# Mutating a nanobody against a MIP18 family-like protein

The target is a MIP18 family-like domain-containing protein from Alphaproteobacteria, possibly just one domain of it.

Target sequence: MTEQAPPLEGTPLIAPSSTEHPLYDSVVEACRSVYDPEIPVNIYDLGLVYTIRIDDEGAVDVTMTLTAPGCPVAGEMPGWVAAAIEPLPGVKQVDVDLTWEPQWGMEMMSDEARLELGFM

The site spans two helical stretches, Ser26 to Ser33 and Gly79 to Glu86, and the loops that follow, carrying Tyr35 and Pro87 to Pro89. The binder is a 117-residue nanobody, numbered sequentially along its chain.

Starting nanobody: QVQLQESGGGLVQPGGSLRLSCAASGSISSKYMMGWYRQAPGKQREPVAISFPRGDTDYAEPVKGRFTISRDNAQNKVYLQMNSLKPEDTAVYYCWLLQPGSPSPSWGQGTQVTVSS

Its CDR1 and CDR2 cover the first stretch, CDR3 meets the second, and framework residues join CDR2 against the proline-rich loop. The structures are computed, and each effect on binding is judged from the modelled interface, not measured. Every step is compared with the reference, the best design so far.

## Step 1: R54D

After R54D, the binder is predicted to bind far more loosely. Arg54 in CDR2 packs against the target's Arg32 despite their like charges, and with aspartate there is no reliable pose. The target's Glu29, Asp45 and Glu112 are also nearby, so this neighborhood may favor a positive charge.

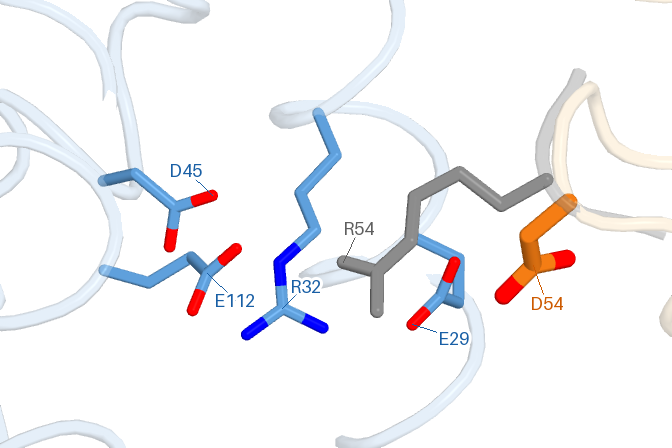
R54D near the target's Glu29, Arg32, Asp45 and Glu112, with the old side chain gray, the new one orange and target residues blue. In every panel, a dashed line is a polar contact in that particular model; the discussion ignores those that don't recur across predictions.

## Step 2: F52P and G101K

Together, F52P and G101K severely impair predicted binding. Phe52 in CDR2 lies across the target's Ser26, Glu29, Ala30 and Leu88, while the backbone of CDR3's Gly101 hydrogen-bonds to the target's Trp80. The variant's placement is uncertain, and either mutation could be responsible.

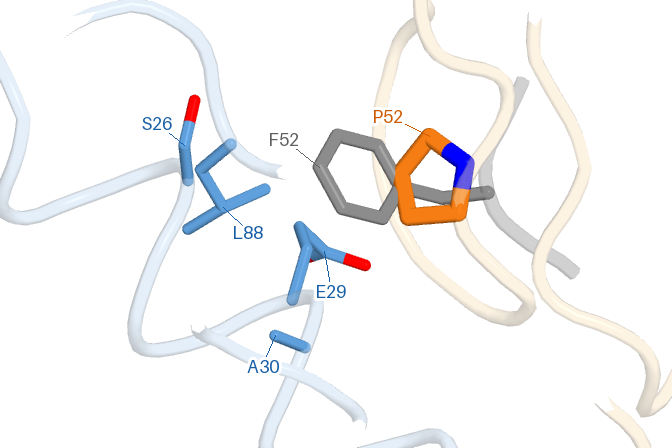
F52P, overlaid on the earlier pose, with the target's Ser26, Glu29, Ala30 and Leu88.

## Step 3: P53L

Predicted affinity following P53L turns out much lower. Pro53 rests on the target's Ser33, and the leucine variant finds no convincing pose. Proline's ring restricts the backbone, so it may hold CDR2 in shape.

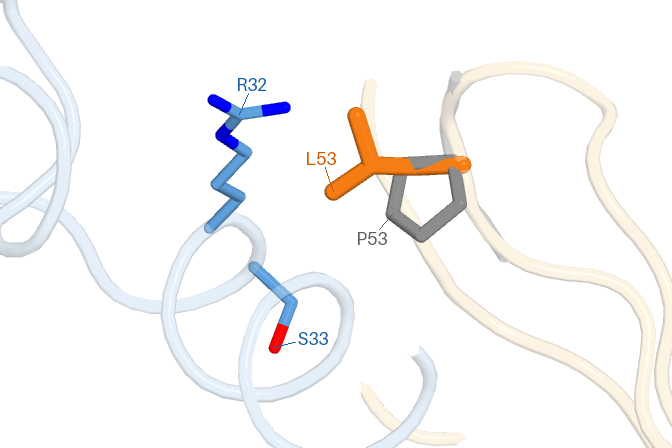
P53L beside the target's Arg32 and Ser33.

## Step 4: S102L

For predicted binding, S102L is detrimental. Ser102 in CDR3 only grazes the target's Trp80 and Ala83, yet leucine leaves the pose in doubt. Such light contacts do not explain the loss.

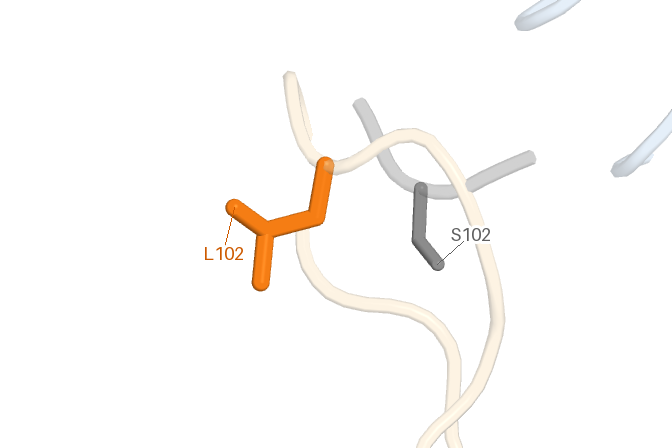
S102L, with no target residue close enough to be drawn.

## Step 5: F52I and R54Y

With F52I and R54Y, the binder is expected to bind much more weakly, and cannot be placed reliably. CDR2 gives up both the ring against the target's Leu88 and the arginine against its Arg32, so the effects cannot be separated.

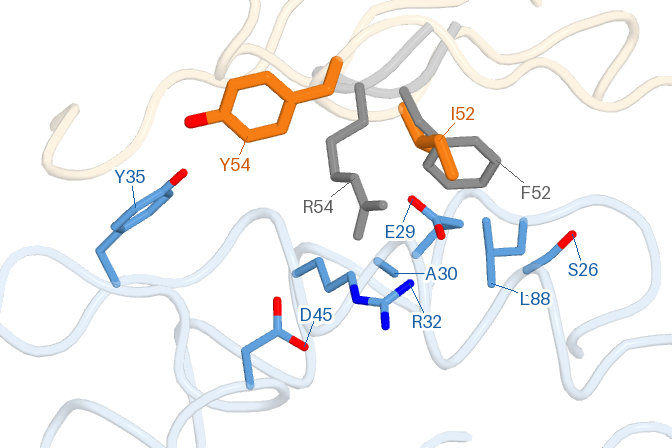
F52I and R54Y, overlaid on the earlier pose, with target residues including Glu29, Arg32 and Leu88.

## Step 6: F52M

F52M alone sharply weakens modelled binding, leaving no dependable pose. Methionine is hydrophobic but flexible, and probably cannot reproduce the flat face that Phe52 presents to the target's helix and Leu88.

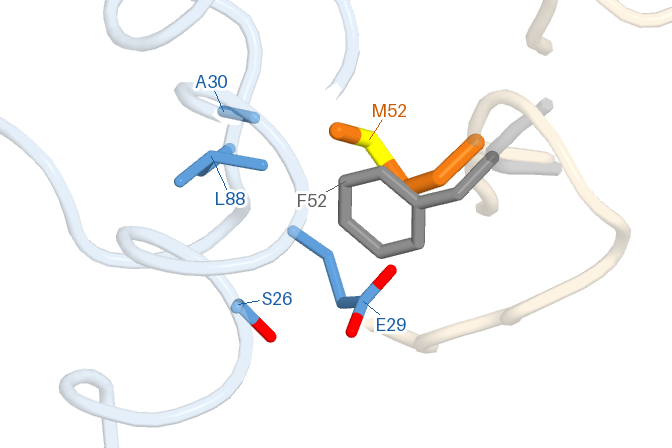
F52M, overlaid on the earlier pose, with the target's Ser26, Glu29, Ala30 and Leu88.

## Step 7: K31I

Computed affinity following K31I turns out higher, and this variant becomes the reference. Lysine and isoleucine at this CDR1 position both pack against the target's Tyr35. The partner is unchanged, but a compact, uncharged side chain plausibly suits the aromatic ring better.

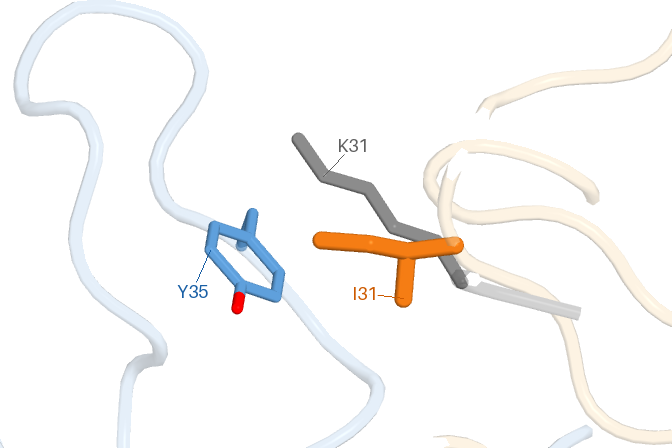
K31I beside the target's Tyr35.

## Step 8: L98W and S102F

For predicted binding, L98W with S102F is strongly detrimental. Leu98 in CDR3 sits on the target's Ala83 and Ala84, with the binder's Ser102 at the edge of that patch. The pose becomes uncertain, perhaps because the added rings crowd the helix.

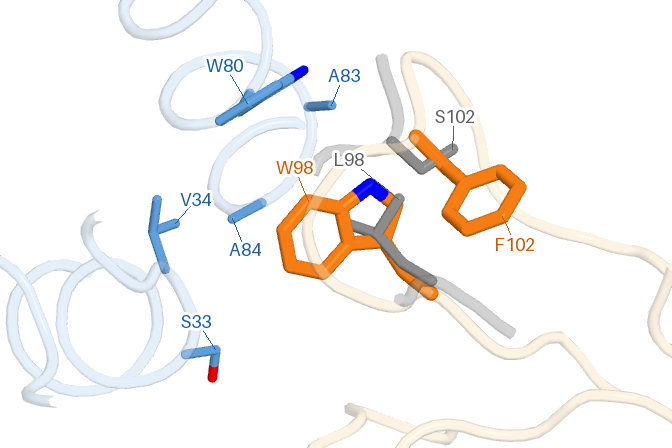
L98W and S102F with target residues including Trp80, Ala83 and Ala84.

## Step 9: P100Y

After P100Y, the binder is predicted to hold far less tightly, with no clear pose. Pro100 merely brushes the target's Ser33, so lost contact explains little. CDR3 may need proline's stiffness or lack room for tyrosine.

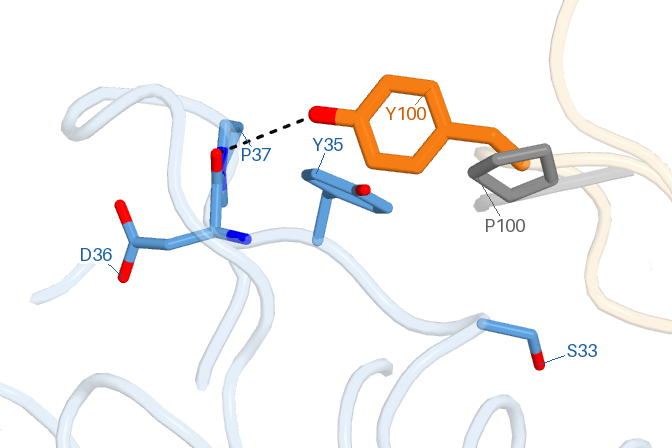
P100Y near the target's Ser33, Tyr35, Asp36 and Pro37.

## Step 10: L98S and S102Q

The pair L98S and S102Q greatly impairs computed binding, and the placement is unreliable. Serine would offer little to cover the target's Ala83 and Ala84 as Leu98 does, though the binder's new Gln102 may share the blame.

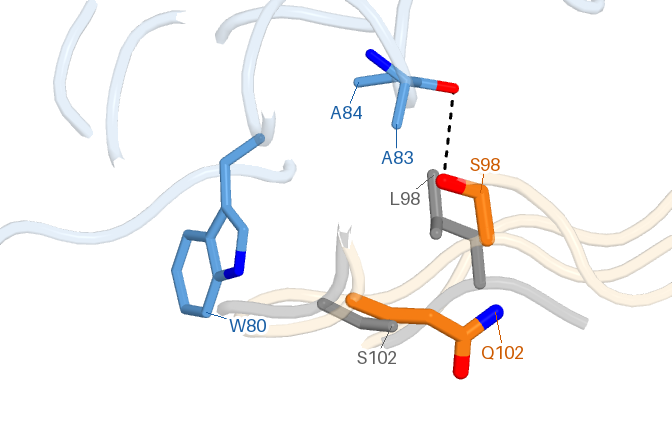
L98S and S102Q with the target's Trp80, Ala83 and Ala84.

## Step 11: F52M and D58K

Predicted affinity following F52M and D58K turns out far lower, without a trustworthy pose. Asp58 in CDR2 hydrogen-bonds to the target's Ser26. Since F52M is already very costly alone, we learn only that lysine does not rescue it.

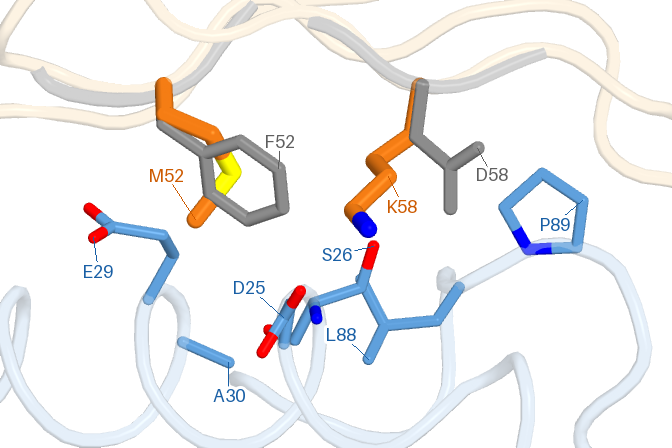
F52M and D58K, overlaid on the earlier pose, with target residues including Ser26, Glu29 and Leu88.

## Step 12: D56G and P103R

For predicted binding, D56G with P103R is highly beneficial, and both pass into the reference. Asp56 in CDR2 presses against the target's like-charged Glu29, whereas glycine makes no lasting contact. In CDR3, Pro103 skims the target's Gly79, Trp80 and Ala83, while arginine packs against Gly79, near the acidic Glu76. Relieved repulsion and better packing could both contribute, but neither mutation is tested alone.

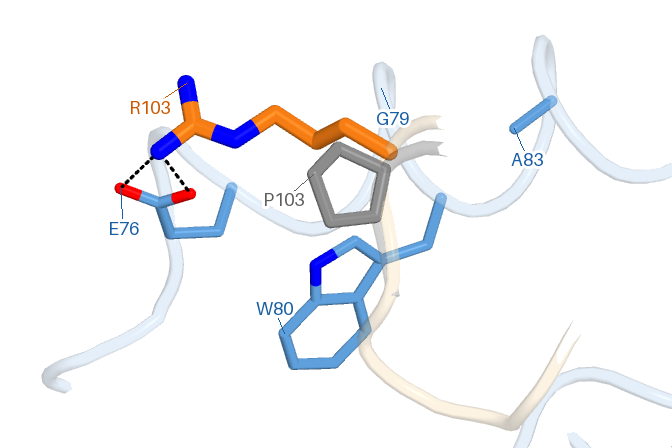
P103R with the target's Glu76, Gly79, Trp80 and Ala83.

## Step 13: P53T

After P53T, the binder is expected to bind much more loosely. Threonine replaces proline's packing on the target's Ser33 with a hydrogen bond, and the binder's Ile50 picks up contact with the target's Pro87 and Pro89. These gains cannot explain the drop, but like P53L it fits a role for proline in shaping CDR2.

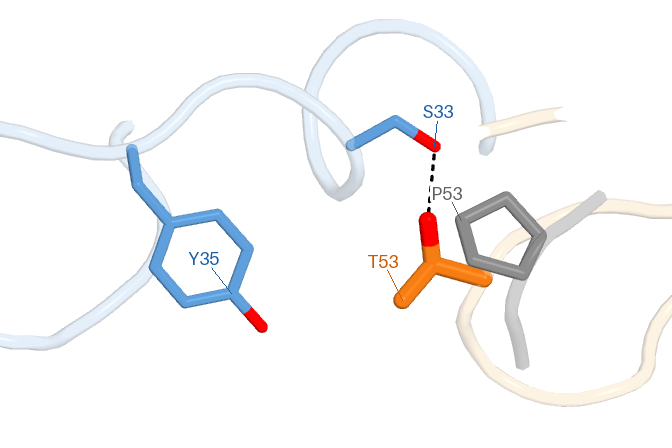
P53T beside the target's Ser33 and Tyr35.

## Step 14: G101Q

G101Q improves modelled binding and joins the reference. Glycine's backbone hydrogen bond to the target's Trp80 gives way to a glutamine that packs on Trp80 and hydrogen-bonds to the backbone of the target's Tyr35. Bridging the two halves of the site probably helps. Elsewhere, the binder's Ile50 gains contact with the target's Pro87 and Pro89, and its Ala60 with Pro89.

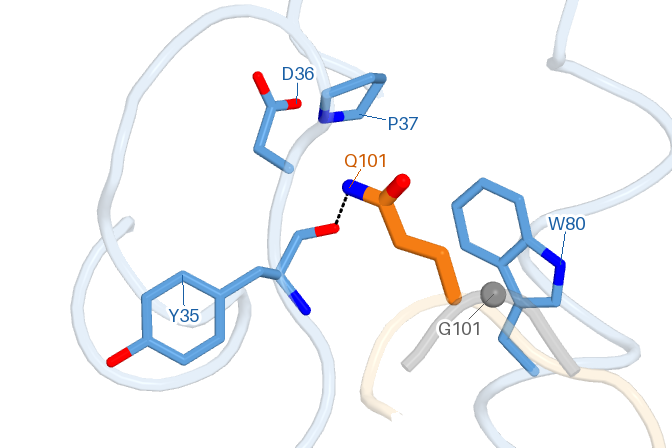
G101Q with the target's Tyr35, Asp36, Pro37 and Trp80.

## Step 15: M33W

Computed affinity following M33W turns out much lower. Met33 in CDR1 fits among the target's Ala30, Ser33 and Ala84, where the two helices meet. Tryptophan yields no settled pose and is probably too bulky for that space.

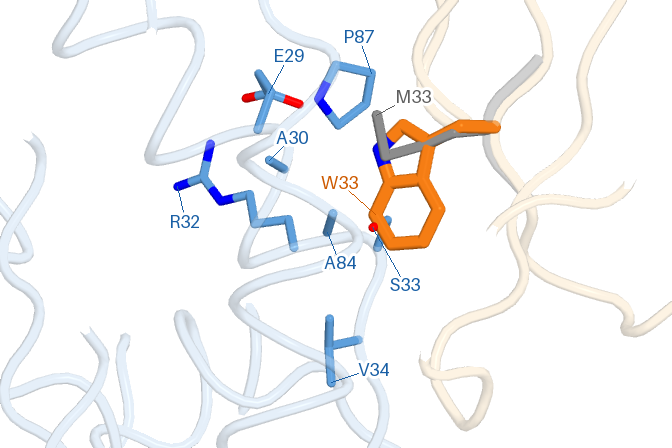
M33W, overlaid on the earlier pose, with target residues including Ala30, Ser33 and Ala84.

## Step 16: F52L

For predicted binding, F52L is very detrimental, and the pose is again doubtful. Like methionine, leucine keeps the hydrophobicity but drops the ring, suggesting that the surface from the target's Ser26 to Leu88 selects for shape.

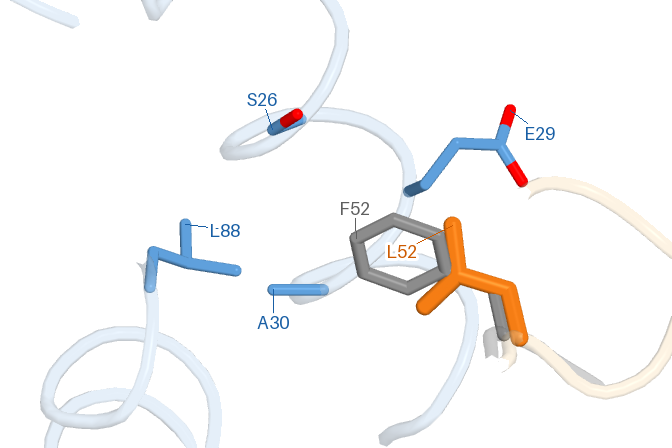
F52L, overlaid on the earlier pose, with the target's Ser26, Glu29, Ala30 and Leu88.

## Step 17: I31D

After I31D, the binder is predicted to bind more loosely. Isoleucine's packing on the target's Tyr35 dwindles to glancing contact with Ser33 and Tyr35, and a new hydrogen bond from the binder's Arg103 to the backbone of the target's Gly75 does not compensate. With K31I, this suggests Tyr35 prefers a nonpolar partner.

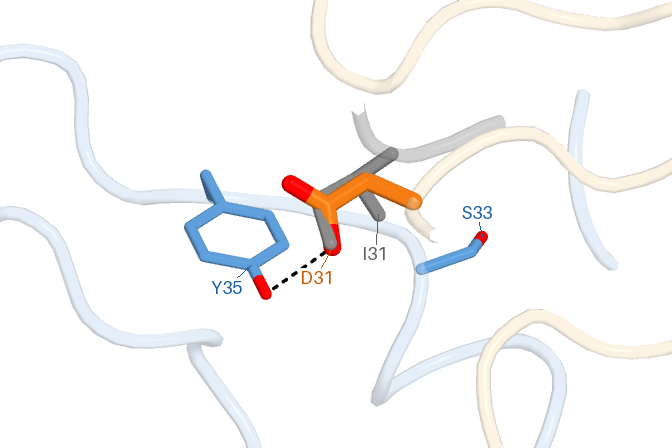
I31D beside the target's Ser33 and Tyr35.

## Step 18: M33G

M33G drastically impairs predicted binding, leaving the placement unresolved. Glycine would empty the space that Met33 fills against the target's Ala30, Ser33 and Ala84. Taken with M33W, this points to a need for intermediate size.

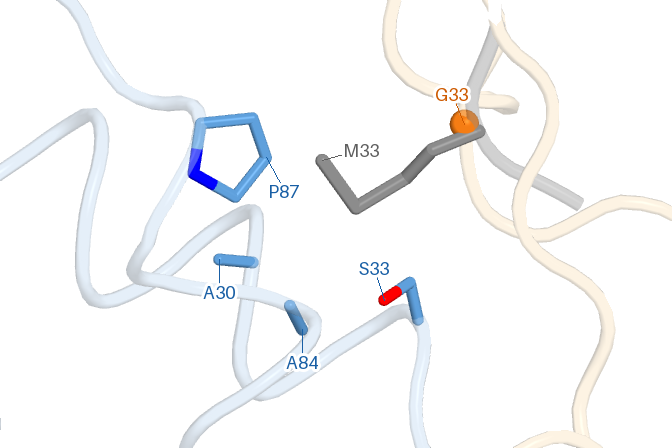
M33G, overlaid on the earlier pose, with the target's Ala30, Ser33, Ala84 and Pro87.

## Step 19: F52W and D58N

Modelled affinity following F52W and D58N turns out far lower, with no credible pose. The larger ring may not fit against the target's Ala30 and Leu88, or asparagine may weaken the hydrogen bond to its Ser26; the pair cannot tell us which.

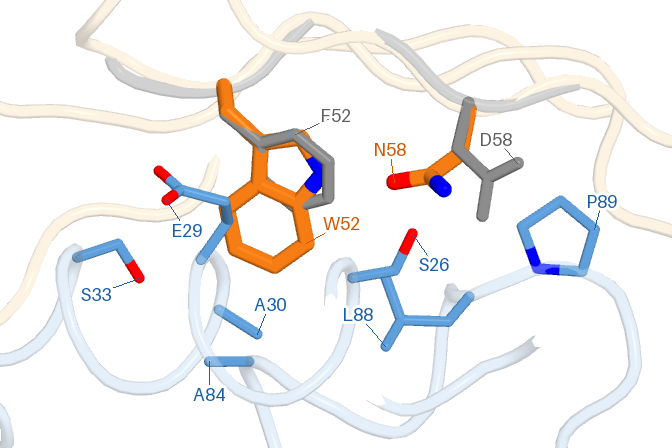
F52W and D58N, overlaid on the earlier pose, with target residues including Ser26, Ala30 and Leu88.

## The resulting design

The best design comes from step 14 and carries K31I, D56G, G101Q and P103R. It is predicted to bind far better than the start, with a confidently modelled interface.

Final nanobody: QVQLQESGGGLVQPGGSLRLSCAASGSISSIYMMGWYRQAPGKQREPVAISFPRGGTDYAEPVKGRFTISRDNAQNKVYLQMNSLKPEDTAVYYCWLLQPQSRSPSWGQGTQVTVSS

Here the binder's Arg54 forms salt bridges with the target's Asp45 and Glu112, consistent with the cost of R54D. Its Arg103 pairs with the target's Glu76, and its Pro100 packs on Tyr35.

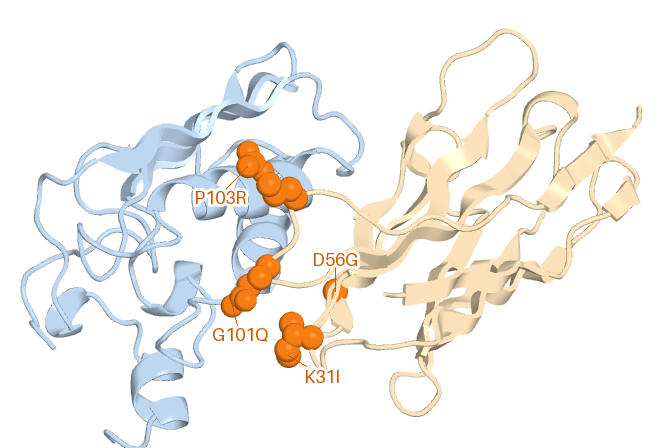
The final complex, target pale blue and binder pale orange, with side chains that differ from the start as orange spheres.

## What this target wants

The predictions favor a closely fitted hydrophobic center on the binder: Phe52 against the target's first helix and Leu88, a medium-sized Met33 between the helices, and Leu98 over the target's Ala83 and Ala84, though Leu98 is only changed in pairs. The binder's Tyr37, Pro47, Ile50, Ala60 and Trp96 cover the proline-rich loop but go untested.

Around that center, they favor nonpolar Ile31 against the target's Tyr35, Gln101 reaching that residue's backbone, and Arg54 facing the target's acids. Gly56 and Arg103 are favored as a pair. They argue against acids at binder positions 31 and 54, replacing Phe52, Pro53 or Pro100, drastic size changes at 33, and leucine at 102.